User: The target is methylated-DNA--protein-cysteine methyltransferase from Paenisporosarcina.

Target sequence: MFTGYVESPIGFIEVKATQSSLLSVLFVEEQQHSNENDIVKHFKQEIDAYFKGQLTYFTFPQLSGTPFQLQVWNELTHIPFGETSTYSEIAQVIERDKAVRAVGTAIGKNKLALVIPCHRVIGKNGTLTGFAWETWRKDWLLAHEKNHSQL

Starting minibinder: SAVRRRIAIRARWLRQHLKDMAQLLEKMEKNPEQRELLMRQYERALQIVIDIRRKLAKDAEEEEEEEEEEQ

The two are predicted to dock like this:
Amino acid sequence: MFTGYVESPIGFIEVKATQSSLLSVLFVEEQQHSNENDIVKHFKQEIDAYFKGQLTYFTFPQLSGTPFQLQVWNELTHIPFGETSTYSEIAQVIERDKAVRAVGTAIGKNKLALVIPCHRVIGKNGTLTGFAWETWRKDWLLAHEKNHSQL
Amino acid sequence: SAVRRRIAIRARWLRQHLKDMAQLLEKMEKNPEQRELLMRQYERALQIVIDIRRKLAKDAEEEEEEEEEEQ
Repeated sequence: MFTGYVESPIGFIEVKATQSSLLSVLFVEEQQHSNENDIVKHFKQEIDAYFKGQLTYFTFPQLSGTPFQLQVWNELTHIPFGETSTYSEIAQVIERDKAVRAVGTAIGKNKLALVIPCHRVIGKNGTLTGFAWETWRKDWLLAHEKNHSQL
Repeated sequence: SAVRRRIAIRARWLRQHLKDMAQLLEKMEKNPEQRELLMRQYERALQIVIDIRRKLAKDAEEEEEEEEEEQ
């Protein structure tokens, strides 16, 4: 288990990895002792670049989950930086248009903040309906991306 | 359909972004770390375009199959 931390404008970010795969990217209350490998270092570099407005596409990680979760999470990565989608649009794109609640549940179980951009999925009429790491962080991330798109 | 149109708009946006990144890469002369980061982003964006185009092609095949079944 390897761990590293990034300080960001919206809190500390913990990055965890095995020897071969990214495990989690989470907002945490405090930094702890780091023990980094190349995967942790790589994603820390990408997270730093993201907050500087210099990265719009993260390295795609190897994902672990149910087939439905993988389908949902992969589709989230297709939402461009600075853009949003709705829960029902995601359900429609994966051809599960009657499973909007299940799509929302899968999005909420995302353990890879930023890298799998669940913050880009919003409610009907543009409302911020949920985010695993609080709605004020979601709002900040969306504003950040809008400010750095169109260059 | 509305969904198919939205997917196509995303693909067009991404193709324009790929062109912009390619131009930046040609201008990055002496910063290998920033150039490597941009190269990885280019490769990821390209893979996303490929995935979207594959889905659009699959949807077109399904529409043709539905038309044949109606006959």

All structures and binding effects here are computed, not measured.

Describe how the binder's E62K variant binds compared with the starting design.

Advisor: It is predicted to bind about equally well. In the binder's second helix, E62 sits near another negative charge, the target's loop residue E95. Lysine turns that pairing into a salt bridge, but with no evident benefit, so the starting design remains the incumbent.

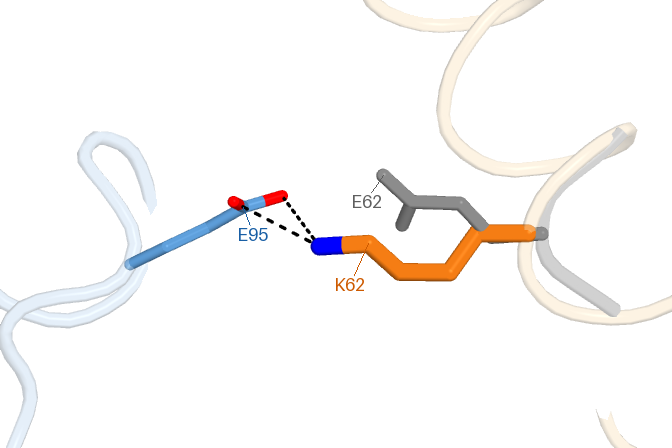
E62K beside the target's E95, with the old side chain gray, the new one orange and the target blue. The close-ups each come from a single predicted structure, whose polar contacts are dashed; the text follows the consensus of the predictions, so the two can differ.

User: What happens to binding with R6E?

Advisor: It likely falls sharply. R6, in the binder's first helix, rests against the target's E89 and forms a salt bridge with it. With glutamate there, no reliable binding arrangement emerges. A plausible cause is that attraction to E89 becomes repulsion. The incumbent keeps R6.

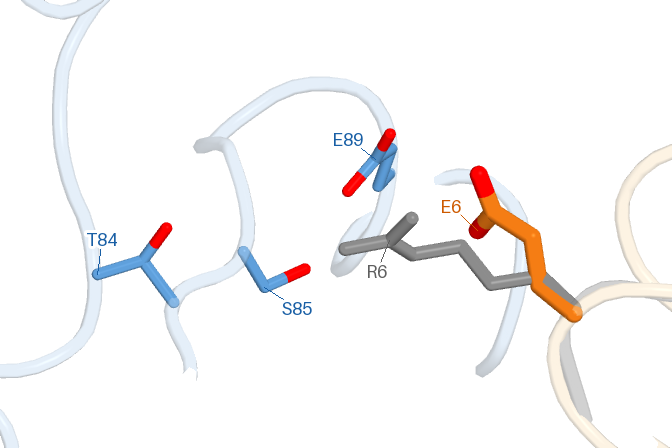
R6E laid onto the earlier pose, with the target's T84, S85 and E89.

User: Is K30E a good or bad idea for binding?

Advisor: Neither, as predicted binding holds steady. Position 30, in the first helix, makes no lasting target contact with either charge. Elsewhere, the binder's R10 loses its hydrogen bond to the target's S85, apparently at little cost. The swap is not kept.

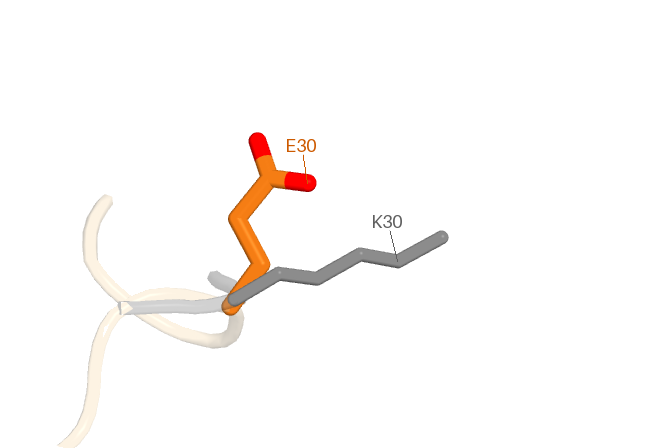
K30E, with no target residue close enough to draw.

User: How does W13Y compare with the incumbent?

Advisor: It is predicted to bind more weakly. W13, in the first helix, lies against the target's loop residue P80, and the tyrosine variant cannot be placed with confidence. Aromatic faces pack well on proline, and tyrosine's smaller ring may cover too little of this patch. W13 stays.

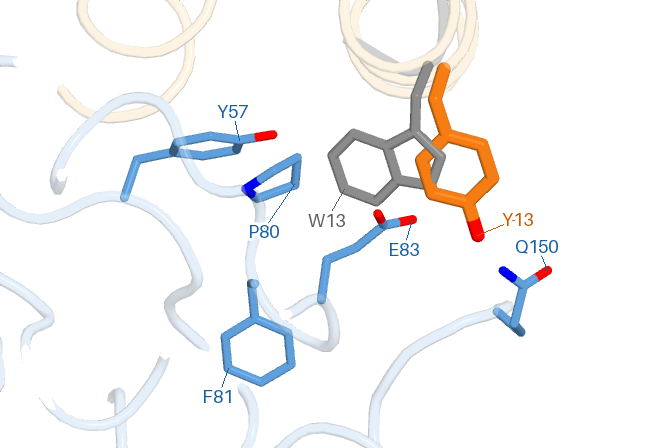
W13Y laid onto the earlier pose, with the target's Y57, P80, F81, E83 and Q150.

User: What does E62D do to binding?

Advisor: It likely stays put. Aspartate is shorter but still leaves a negative charge near the target's E95. Since lysine also makes little difference, this pairing seems to carry little weight. The incumbent is unchanged.

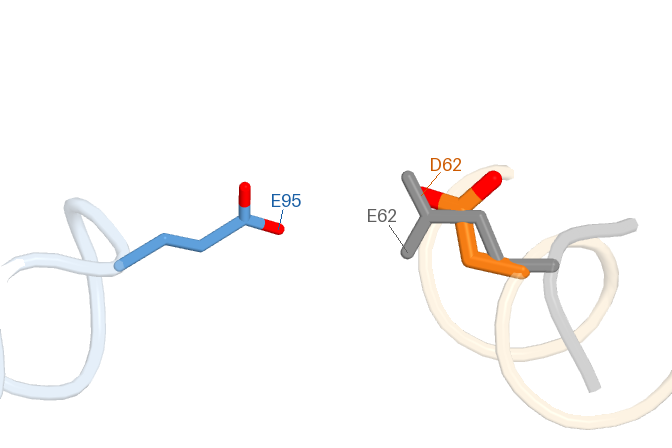
E62D beside the target's E95.

User: Is A45R a good or bad idea for this step?

Advisor: A bad one, by prediction: binding drops. The binder's A45, in the second helix, sits against the target's loop residue Y57. The arginine variant has no dependable pose, perhaps because a long, charged side chain cannot fit where a methyl group does. Alanine is retained.

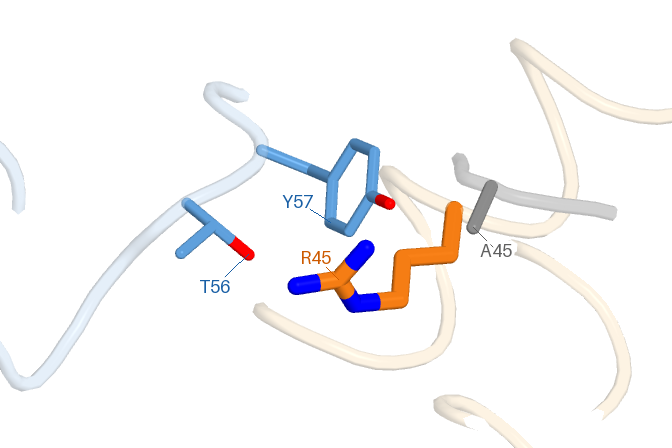
A45R laid onto the earlier pose, with the target's T56 and Y57.

User: Describe how D51E binds relative to the incumbent.

Advisor: It is predicted to bind more tightly. D51, in the second helix, only grazes H78 on a target helix, whereas glutamate both leans against that histidine and hydrogen-bonds to it. The charge is the same, so the extra methylene's reach probably explains the gain. This variant becomes the incumbent.

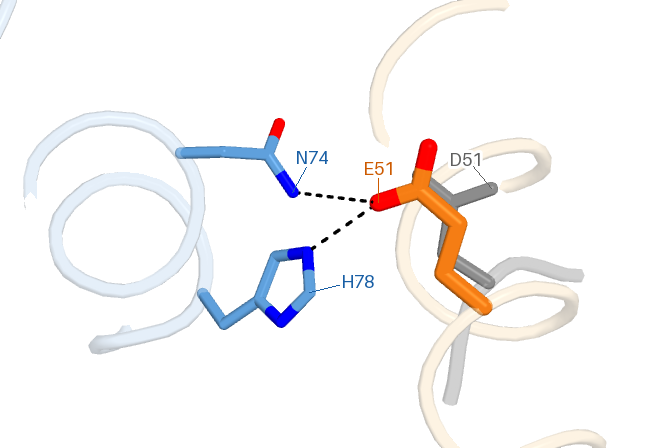
D51E with the target's N74 and H78.

User: What happens to binding with A45M?

Advisor: It likely goes down a long way. Alanine's snug contact with the target's Y57 gives way to an uncertain pose. Methionine is uncharged, so size is the likeliest problem it shares with arginine, though the contacts do not show why its loss is so large. A45 stays.

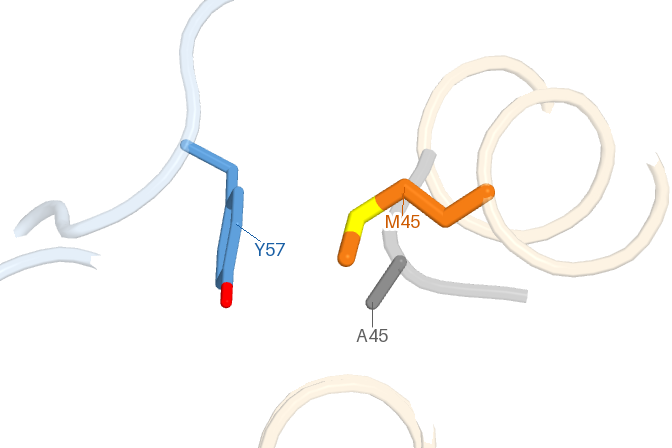
A45M with the target's Y57.

User: R35Y: good idea or bad idea?

Advisor: A good one in the model, where affinity rises greatly. Yet neither arginine nor tyrosine at this second-helix position touches the target steadily. Instead, the binder shifts. Its R6 gives up the salt bridge to the target's E89 and a hydrogen bond to the T84 backbone, and settles against Q92, V93 and E95. The binder's V3 leaves Q92.

The benefit presumably comes through this repositioning, but the contacts do not explain how tyrosine brings it about. The new incumbent carries D51E and R35Y.

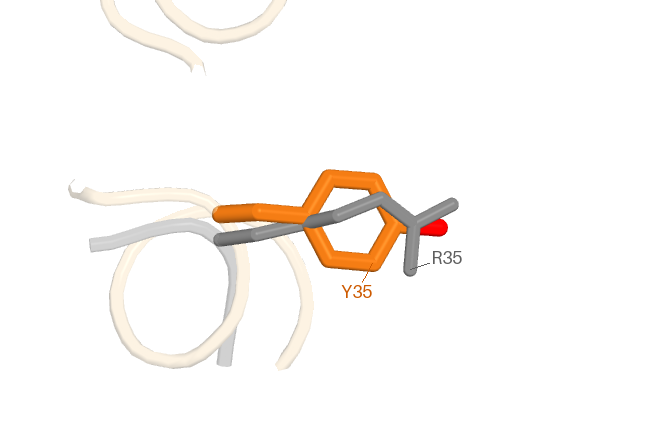
R35Y, with no target residue near enough to show.

User: How does E64A bind compared with that design?

Advisor: About the same, according to the prediction. Position 64, late in the second helix, has no stable target contact before or after, so removing its charge seems to matter little. The incumbent stands.

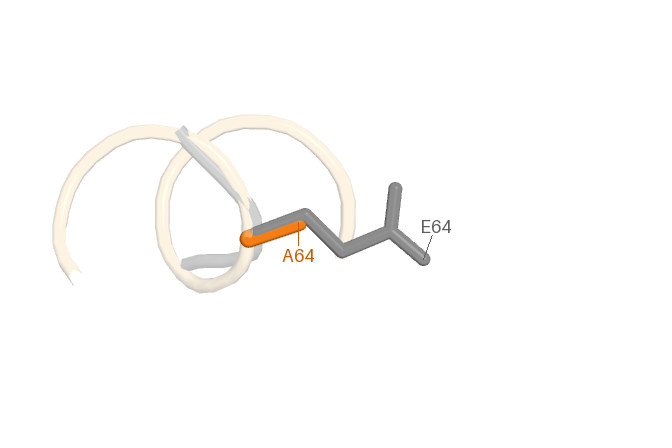
E64A, with no target residue within drawing range.

User: What becomes of binding with D20F?

Advisor: It likely stays level. The binder's D20, in the first helix, touches the target's Y57 and hydrogen-bonds to it. Phenylalanine cannot make that bond, but packs against both Y57 and F81. The binder's R10 also loses a salt bridge to the target's E75. Added aromatic contact may offset the polar losses, and the swap is not adopted.

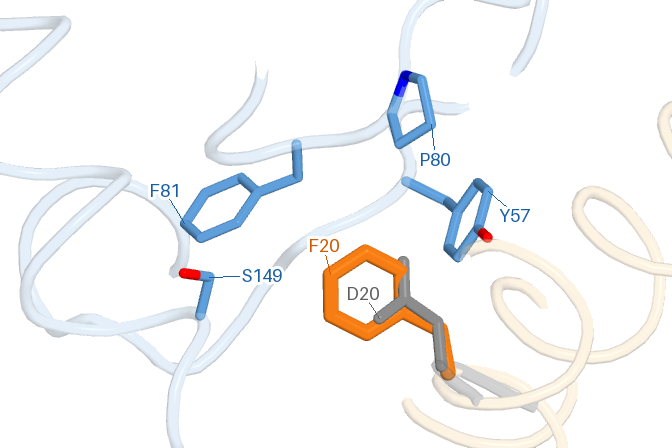
D20F with the target's Y57, P80, F81 and S149.

User: Is R12K a good or bad idea?

Advisor: Neither, really, with computed binding holding steady. R12, in the first helix, forms a salt bridge with the target's E89, while lysine merely brushes E83. The binder's I9 also loses contact with the target's Q92. Both interactions appear dispensable here, though the incumbent keeps R12.

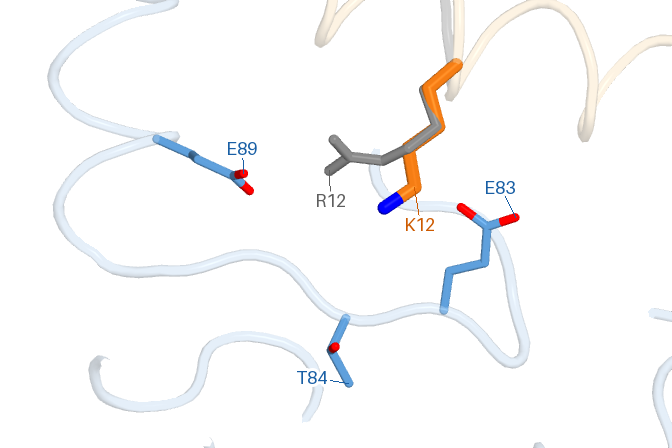
R12K with the target's E83, T84 and E89.

User: Describe how L24T compares with the incumbent.

Advisor: It is predicted to bind far more weakly. L24, in the first helix, packs against the target's Y57, a contact that the shorter, more polar threonine does not hold. The binder also shifts: its R6 leaves the target's Q92, V93 and E95 for E89 and the T84 backbone, and its V3 returns to Q92.

That reverses the contact changes seen with R35Y, suggesting that leucine on Y57 helps hold the favored pose. L24 stays.

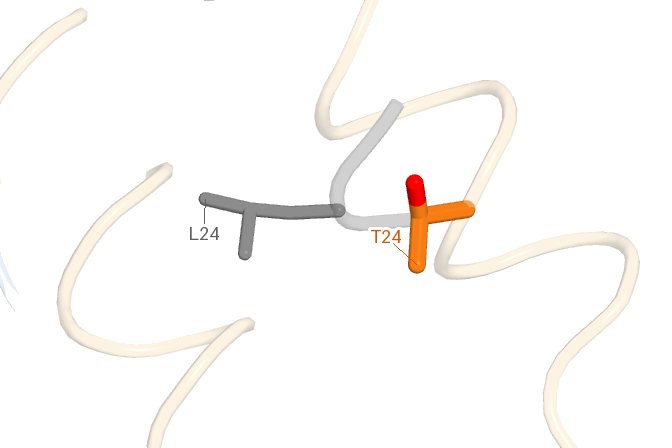
L24T, with the old binder laid onto the new pose and no target residue close enough to draw.

User: What happens to binding with E51Q?

Advisor: It likely changes little. Glutamine matches glutamate's length and keeps both the packing and the hydrogen bond with the target's H78. Together with the aspartate comparison, this suggests that reach and hydrogen bonding matter more than charge. E51 remains.

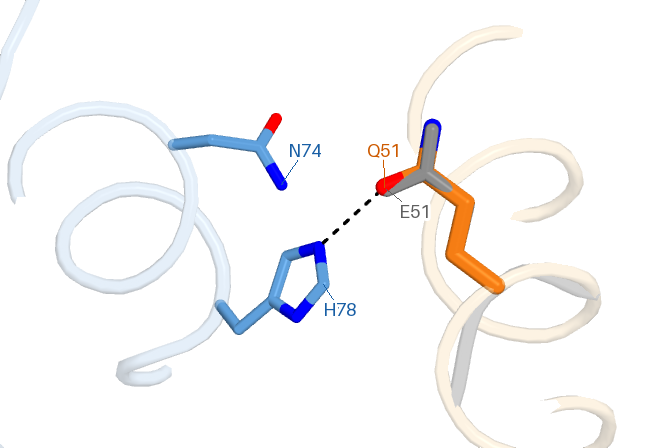
E51Q with the target's N74 and H78.

User: Is I52W a good or bad idea for binding?

Advisor: A bad one, as modelled binding drops. I52, in the second helix, rests against the target's H78. Tryptophan keeps that contact and adds a hydrogen bond, so the contacts alone do not explain the loss. Its bulk may be awkward here. Isoleucine is retained.

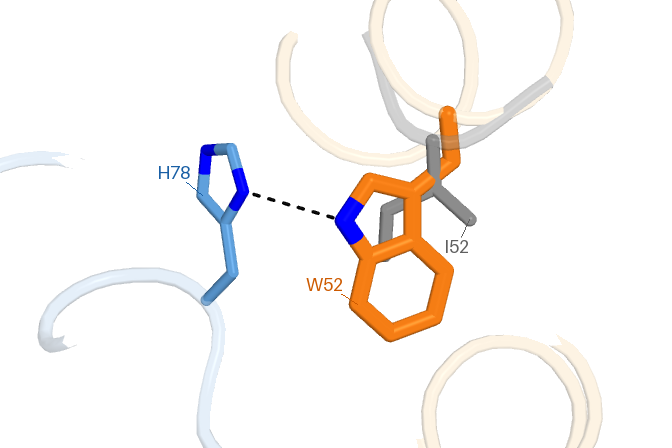
I52W with the target's H78.

User: How does I48V bind compared with the incumbent?

Advisor: It is expected to bind about as well. I48, in the second helix, touches both Y57 and H78 on the target, while the shorter valine reaches only H78. The binder's Q23 gains contact with the target's Q150, which may compensate. The incumbent is unchanged.

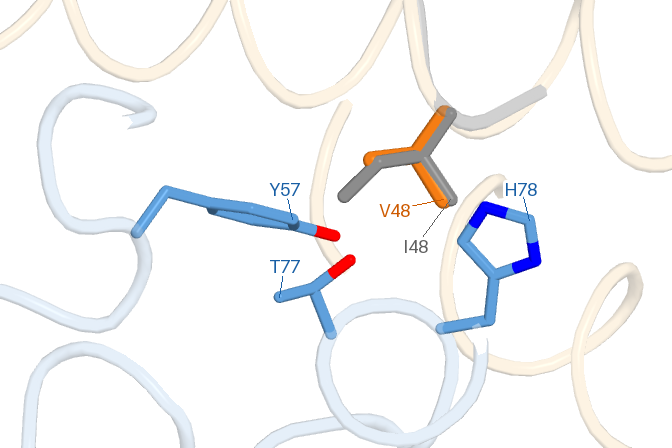
I48V with the target's Y57, T77 and H78.

User: Which design is best overall?

Advisor: The one carrying D51E and R35Y. It has a confidently modelled interface and is predicted to bind far better than the starting design.

Its sequence is: SAVRRRIAIRARWLRQHLKDMAQLLEKMEKNPEQYELLMRQYERALQIVIEIRRKLAKDAEEEEEEEEEEQ

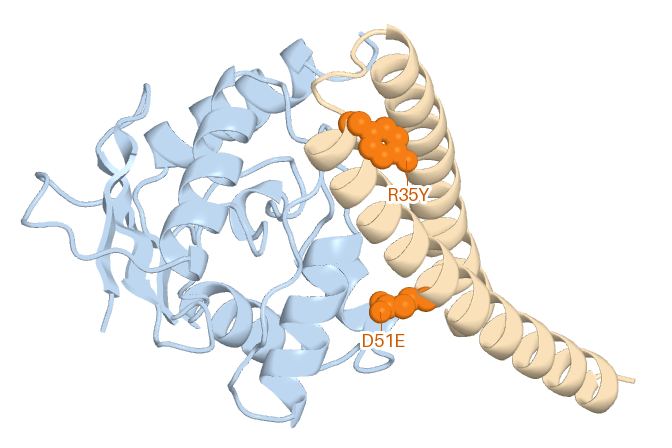
The whole final complex, with the target pale blue, the binder pale orange and the side chains that differ from the start as orange spheres.

User: What does this target want from a binder?

Advisor: The predictions favor close packing around the target's Y57 and H78. At Y57, that means a small alanine at binder position 45 and a hydrophobic leucine at 24. The binder's H17, Q41 and R44 add packing and hydrogen bonds in this region, though no swap tests them. At H78, the predictions favor glutamate or glutamine at 51, isoleucine over tryptophan at 52, and isoleucine or valine at 48.

Tryptophan is preferred to tyrosine at binder position 13, and in the final pose it covers the target's H78, I79, P80, I90 and V93. Arginine is preferred to glutamate at 6, near the target's acidic E89 and E95. Both comparisons come from before the pose shifts. Tyrosine at 35 brings the largest predicted gain, apparently indirectly.

The swaps tried at binder positions 12, 20, 30, 62 and 64 make little difference, and an extra salt bridge or hydrogen bond does not guarantee a gain. The predictions chiefly argue against bulk at 45 or 52, negative charge at 6, a smaller ring at 13, and a short polar side chain at 24.